# Mutations in a minibinder against methylated-DNA--protein-cysteine methyltransferase

Target sequence: MYYAIFESPIGPILLAGDEEGLKYVNFMKGKKKIEVPDSWVENEEFFREASRQLEAYFAGELKSFDVKLAPEGTEFQKSVWNALKEIPYGETRTYGEIAKNIGNPKASRAVGLANNRNPIAIIVPCHRVIGANGKLTGYASGLDIKEFLLKLEGSC

Starting binder, 63 residues: DEEEEDEEWILIELEMFQEEKKLRRRGLPVGGNDEEFEKEFRDFLKYLRDNNIEYDEEDFEIQ

Folding the sequences together gives this model.
């Protein structure tokens, strides 16, 4: 497993993955140390293309990612994360809309849990999912990052 | 019919908690801290007890 730190306008981001694909895109949120398994190897070159796309995204120049992803999770989580990837740049969906899209229209709560467990921020756009009333109130601890991303995309 | 749907979502949510517990045991960067995760899981299990919802503890690692 390789990892690198990507510097962004809203702080450092951990990138991690291997030959299967990108597995983690995590905001470090003021952490100064990388907390990853000792067996992982820092390799910025491995993430050159992903970093290029992230730079373009934060510059407002890239609206869709073309990066190989290999997140770990349950089958339900993967079905949710795949549906998230279909939300266009600049748009939002409700948890209920995602639940309906994956064929489980009564699963809004479980979709919310899966969305909150997204290991690949930004590229799997969990920030584009909002509450049924259009409110962000359920994410107070992450609200500043979510608002930043939505404003960057022109959706709030 | 509603009870069947509740049991389905309970099992799906238990699977998600179990998966996250396995990833944290491997030291993977799954977000948040372990104390917050354990509290979330305990609150979920308390919800199940308070609503008399049963699940097979042998199929899940409950600690």
């Amino acid at each position: 497993m390789y990892y690198a730190i990507f510097e962004s306008p809203i702080g450092p981001i951990l990138l991690a993955g291997d030959e299967e694909g990108l597995k983690y895109v995590n905001f470090m949120k003021g952490k100064k140390k990388i907390e990853v398994p000792d067996s992982w190897v820092e390799n910025e070159e491995f993430f050159r293309e992903a970093s290029r796309q992230l730079e373009a995204y934060f510059a407002g120049e890239l609206k869709s990612f073309d990066v190989k992803l290999a997140p770990e999770g349950t089958e339900f989580q993967k079905s949710v994360w795949n549906a998230l990837k279909e939300i266009p740049y600049g748009e939002t969906r409700t948890y209920g809309e995602i639940a309906k899209n994956i064929g489980n229209p009564k699963a809004s709560r479980a979709v919310g849990l899966a969305n909150n467990r997204n290991p690949i921020a930004i590229i799997v756009p969990c920030h584009r999912v909002i509450g049924a009333n259009g409110k962000l109130t359920g994410y107070a601890s992450g609200l500043d990052i979510k608002e930043f991303l939505l404003k960057l995309e022109g959706s709030c | 019919d509603e009870e069947e749907e509740d049991e389905e979502w309970i099992l799906i949510e238990l699977e998600m908690f179990q998966e996250e517990k396995k990833l944290r045991r491997r030291g993977l960067p799954v977000g948040g801290n372990d104390e917050e995760f354990e509290k979330e899981f305990r609150d979920f299990l308390k919800y199940l007890r308070d609503n008399n919802i049963e699940y097979d503890e042998e199929d899940f690692e409950i600690q």

The binder's first helix lies across a helical face of the target, methylated-DNA--protein-cysteine methyltransferase. This face offers nonpolar surface at F76, A110, L113 and A114, bordered by the positive charges of K106, R109 and R117. The binder loop after that helix reaches a second patch, around target L14, Y24, N26 and W40. All structures and binding outcomes here are predicted rather than measured.

Each variant mutates the running best, initially the starting binder, and is compared with it.

## Variant 1: E13P and P29L

E13P with P29L makes the modelled interaction far weaker. Binder E13, in the first helix, had paired with target R109 and touched L113. Binder P29, in the loop, had rested on target L14, Y24 and W40, with a backbone hydrogen bond to N26. No reliable bound arrangement emerges afterward. A mid-helix proline could disrupt the backbone, but either mutation may contribute.

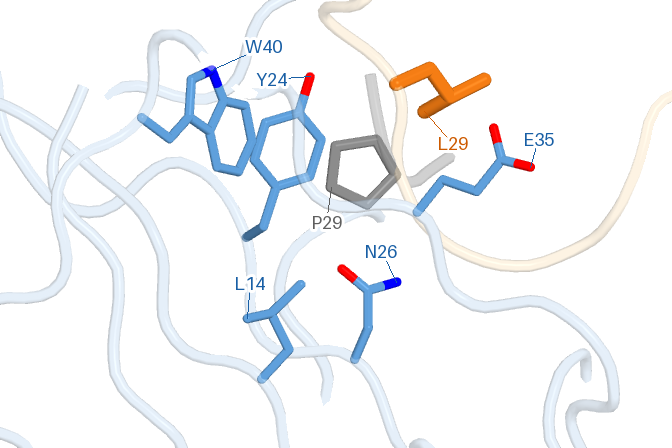
P29L near target L14, Y24, N26 and W40, with the old side chain gray, the new one orange and target residues blue. In every panel, a dashed line is a polar contact in that particular model; the text goes by what most predictions agree on, which may be fewer bonds.

## Variant 2: M16S

M16S is predicted to impair binding severely. From the first helix, the methionine had reached target F76, Q77, A110, L113 and A114. With serine, the model cannot place the binder with confidence. A small polar side chain probably leaves this largely nonpolar hollow unfilled.

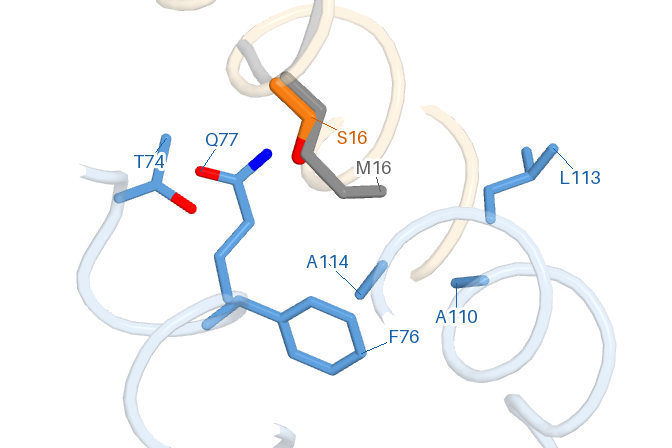
M16S among target F76, Q77, A110, L113 and A114.

## Variant 3: L23Q and G31Q

L23Q with G31Q comes out ahead in the prediction. Helix position 23 stays peripheral: leucine grazed target E72, and glutamine brushes Y24, E72 and G73. In the loop, glycine had no lasting contact, whereas binder Q31 lies against target N26 and A140 and hydrogen-bonds to S141. That added reach is a plausible explanation, though neither mutation is tested alone. Both enter the running best.

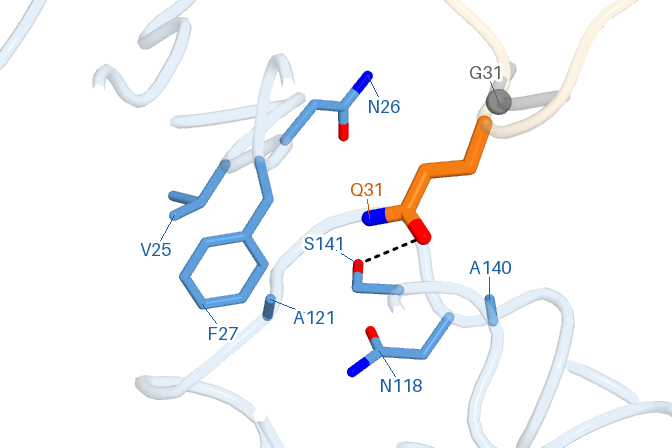
G31Q near target N26, A140 and S141.

## Variant 4: E20D and P29Y

The calculation strongly disfavors E20D with P29Y. Shortening the helix glutamate keeps its salt bridge to target R117 but loses the packing against it. The tyrosine only grazes target Y24, giving up proline's contacts with L14, N26 and W40. Poor seating of the loop seems the likelier cause.

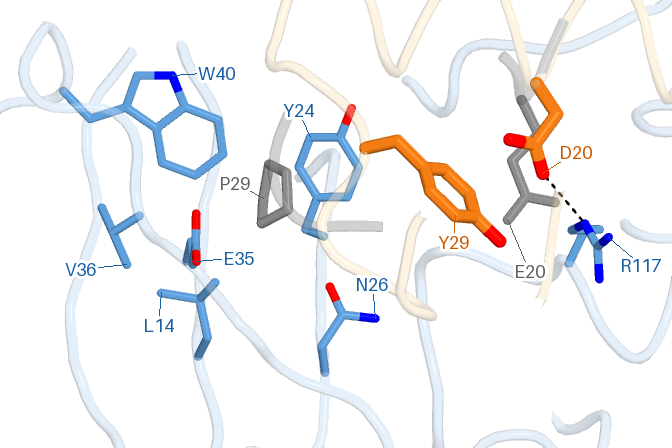
P29Y and E20D with target L14, Y24, N26, W40 and R117.

## Variant 5: E20D and V30M

E20D with V30M leaves predicted binding about the same. This time the aspartate both packs against target R117 and pairs with its charge. Loop position 30, previously without a stable contact, gains a backbone hydrogen bond to target K31. The shorter acid appears tolerable, which points toward P29Y as the problem in variant 4. Neither mutation is kept.

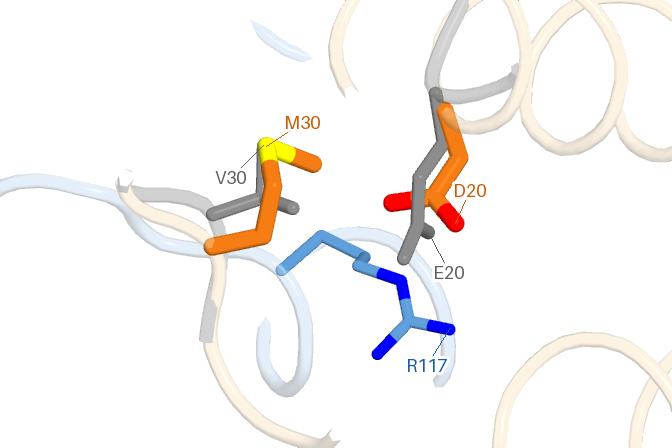
E20D and V30M, with target R117.

## Variant 6: R26N

R26N is expected to be a weaker binder. The arginine, late in the first helix, formed a salt bridge with target E72, which the short, neutral asparagine cannot replace. Binder P29 also shifts off target L14 and loses its packing on Y24, touching P37 instead. The cost may reflect both the missing charge pair and the disturbed loop.

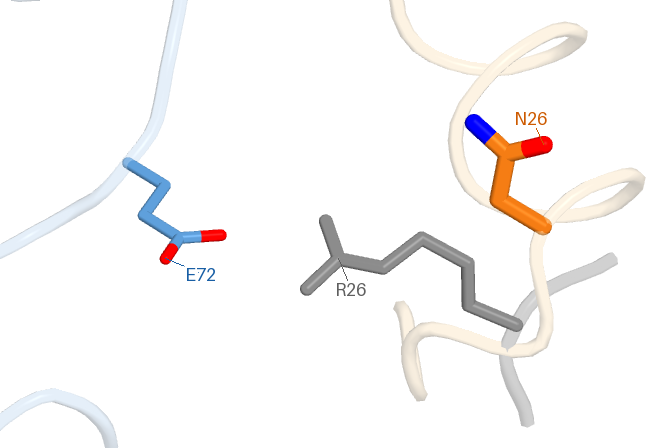
R26N beside target E72.

## Variant 7: E19D and Q23N

With E19D and Q23N, the modelled interaction gets weaker. Both helix side chains become shorter: position 19 keeps target T74 but loses G73, and position 23 loses its light contacts. The binder shifts, breaking the bridge from its R26 to target E72 and the hydrogen bond from its P29 to target N26. Side-chain length here may help position the helix and loop.

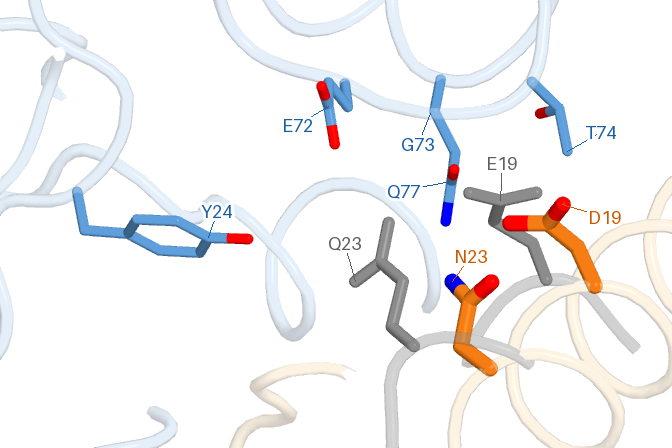
E19D and Q23N near target Y24, E72, G73 and T74.

## Variant 8: M16I and Y47R

M16I with Y47R is predicted to improve binding. Isoleucine keeps methionine's contacts with target F76, Q77, L113 and A114, though not A110. In the second helix, arginine replaces a tyrosine with no stable contact and lies against target R109 despite their like charges. Binder W9 moves from target R109 toward F76 and N104. The less flexible isoleucine may suit the hollow, but the contacts do not settle the cause. Both mutations carry forward.

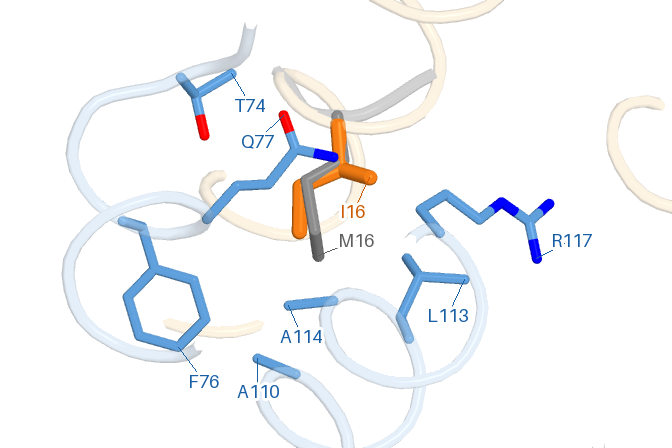
M16I among target F76, Q77, L113 and A114.

## Variant 9: E13R

E13R makes little difference to the prediction. Arginine covers the same target residues as glutamate, R109, A110 and L113, while binder R47 leaves target R109. Since reversing the charge is tolerated, this position may pack mainly through the hydrocarbon stem common to both side chains. The running best keeps E13.

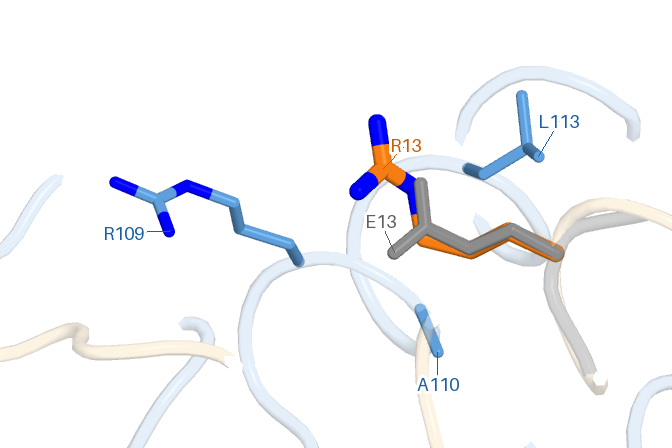
E13R against target R109, A110 and L113.

## Variant 10: P29L

On its own, P29L comes out behind in the prediction. Leucine still touches target L14, Y24, N26 and W40, but the backbone hydrogen bond to N26 disappears and binder L28 loses target W40. Proline probably supplies a loop shape that hydrophobicity alone cannot. The milder loss suggests E13P added to the damage in variant 1, although the backgrounds differ.

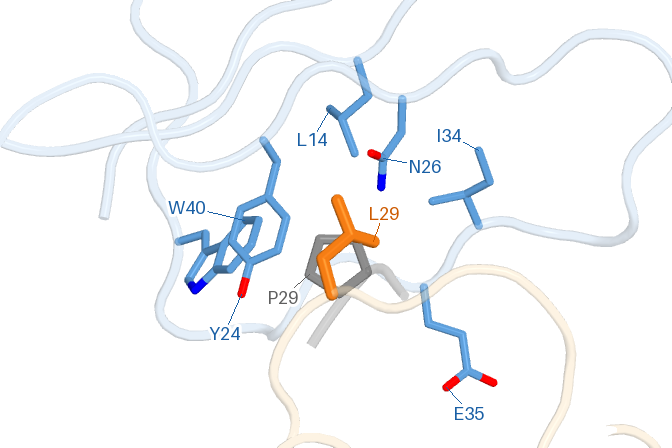
P29L against target L14, Y24, N26 and W40.

## Variant 11: E20Q and Q23F

E20Q with Q23F is disfavored by the calculation. Neutral Q20 touches target R117 but cannot form glutamate's salt bridge. Phenylalanine packs more fully on target Y24 and E72 than glutamine did, yet binder R26 loses its bridge to E72 and binder P29 its hydrogen bond to target N26. The lost charge, crowding by the ring, or both could be responsible.

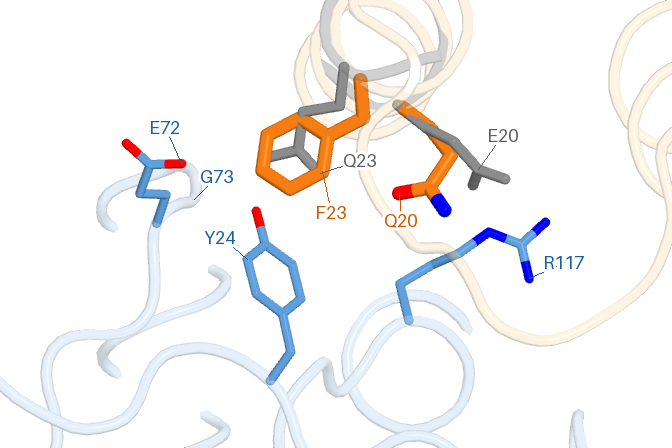
Q23F and E20Q with target Y24, E72, G73 and R117.

## Variant 12: R47Q

Predicted binding is essentially unchanged by R47Q. Glutamine only brushes target R109, removing both arginine's packing and its like-charge encounter. These effects may cancel, or both may be small. Arginine itself therefore seems unnecessary for the gain in variant 8, though it stays in the running best.

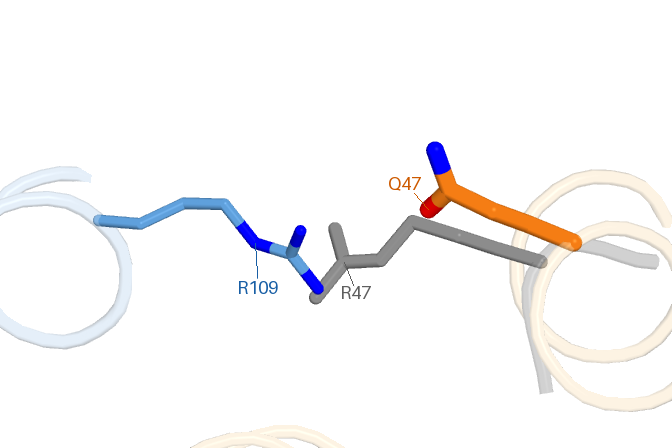
R47Q beside target R109.

## Variant 13: R26K and P29V

R26K with P29V is expected to give a weaker binder. Lysine retains the positive charge but not the bridge to target E72. Valine merely grazes target Y24, abandoning proline's other contacts, while binder V30 takes up target L14. The result fits a preference for both original residues without separating their effects.

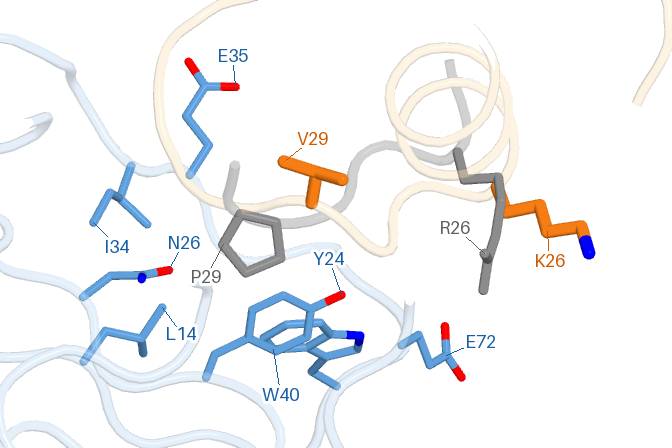
P29V and R26K with target L14, Y24, N26, W40 and E72.

## Variant 14: E13S and Q31N

E13S with Q31N comes out about level in the prediction. Serine loses target R109 and only lightly touches A110 and L113. Asparagine keeps target A140 but loses N26 and the hydrogen bond to S141. Neither long side chain appears essential, which cautions against crediting variant 3 to that hydrogen bond. Neither mutation is retained.

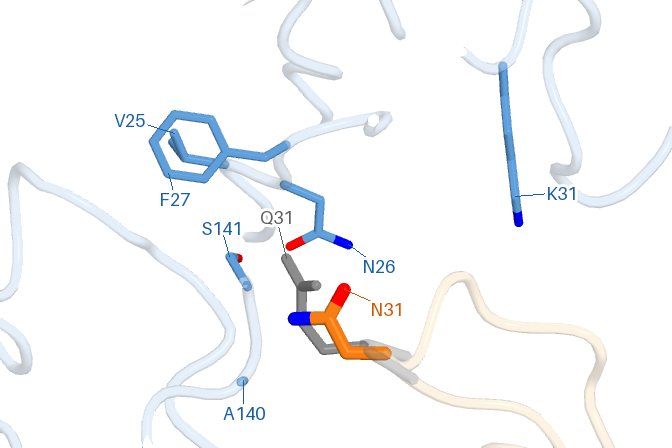
Q31N near target N26, A140 and S141.

## Variant 15: D1S and I62L

The modelled interaction holds steady with D1S and I62L. Both positions lie in the binder's terminal loops and make no lasting target contact before or after, consistent with the lack of effect. The running best is unchanged.

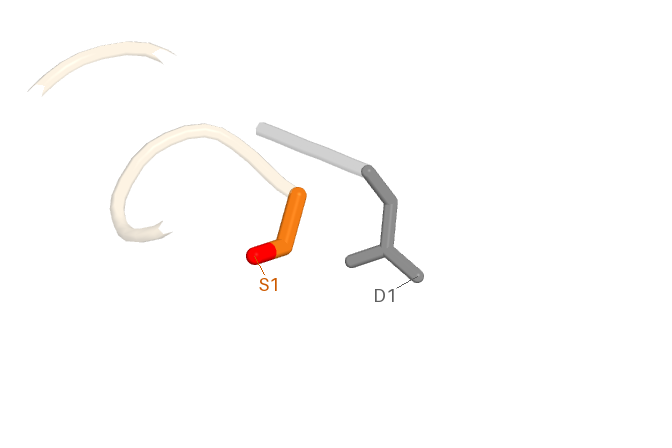
D1S, with no target residue close enough to be drawn.

## Variant 16: F17R and E19F

F17R with E19F is predicted to impair binding. Arginine keeps phenylalanine's contact with target L113 but brings a positive charge near target R117. F19 adds target E72 to the G73 and T74 contacts that glutamate made. Nearby, binder E13 loses target R109 and A110, and binder I16 loses A114. Repulsion at position 17 could be loosening the helix.

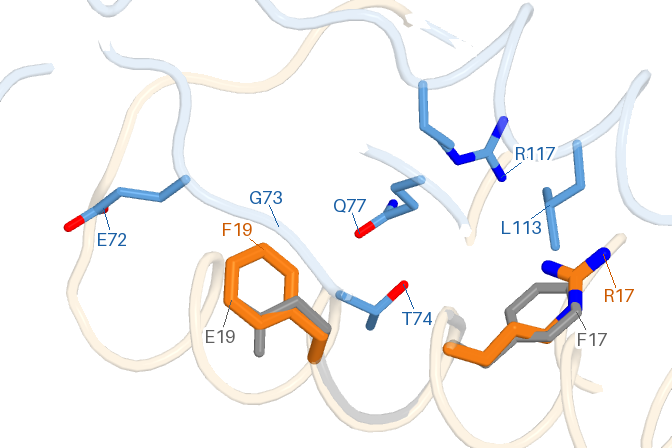
E19F and F17R with target E72, G73, T74, L113 and R117.

## Variant 17: W9L

With W9L, the modelled interaction gets stronger. Early in the first helix, tryptophan had touched target F76, N104 and A107. Leucine keeps A107 and lies against K106, while binder I16 loses target A114. These contacts do not explain the gain, though a compact, helix-friendly side chain may fit this edge more easily. W9L joins the running best.

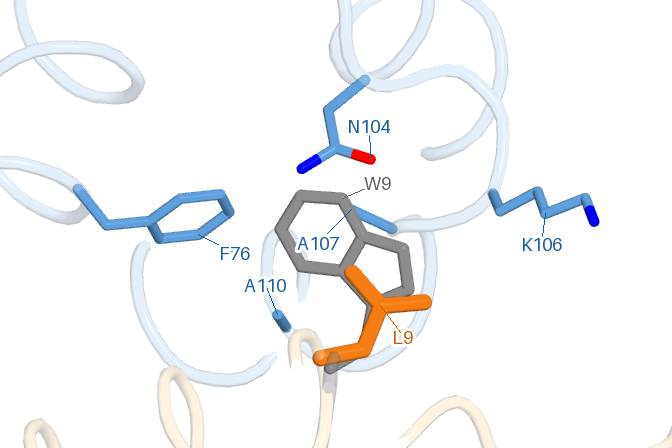
W9L among target F76, N104, K106 and A107.

## Variant 18: E19F and E61R

E19F with E61R is neither favored nor disfavored by the calculation. Phenylalanine again adds target E72 to G73 and T74, while position 61, in the tail, stays off the interface. Binder R26 loses its bridge to E72 at no net cost, perhaps offset by the ring's packing. This points toward F17R as the liability in variant 16, although the background has changed. Neither mutation is kept.

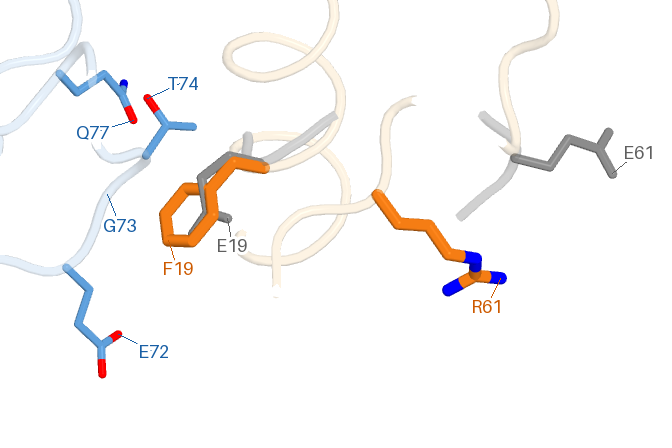
E19F and E61R, with target E72, G73, T74 and Q77.

## The resulting design

Variant 17 is the best overall, carrying W9L, M16I, L23Q, G31Q and Y47R. It is expected to be a much stronger binder than the start, and its interface is modelled with confidence.

Final sequence: DEEEEDEELILIELEIFQEEKKQRRRGLPVQGNDEEFEKEFRDFLKRLRDNNIEYDEEDFEIQ

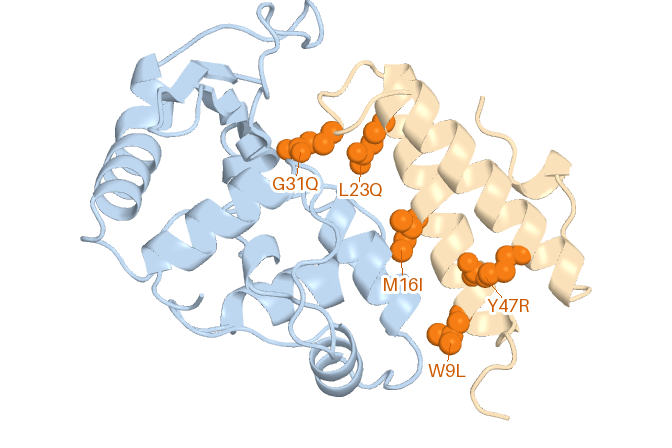
The final complex, with the target pale blue, the binder pale orange and side chains that differ from the start as orange spheres.

## What the target wants

On the helical face, the predictions favor a substantial nonpolar side chain at binder position 16, against target F76, Q77 and L113. Isoleucine or methionine serves, while serine is strongly disfavored. Binder I12 and F17 flank it, and leucine is preferred to tryptophan at 9.

On the second patch, they favor proline at binder position 29, seated on target L14, Y24 and W40 with its backbone bonded to N26. Every variant replacing it comes out behind.

Around these anchors, the calculations support an acid at binder position 20 facing target R117, and arginine at 26 facing target E72, although that bridge is not indispensable. Glutamines at 23 and 31 are favored as a pair. Positions 13 and 47 and the tested terminal sites appear permissive.

The predictions argue against proline within the first helix, a positive charge at 17, shortening both 19 and 23, and added bulk that unsettles the loop. More contacts alone do not reliably improve modelled binding.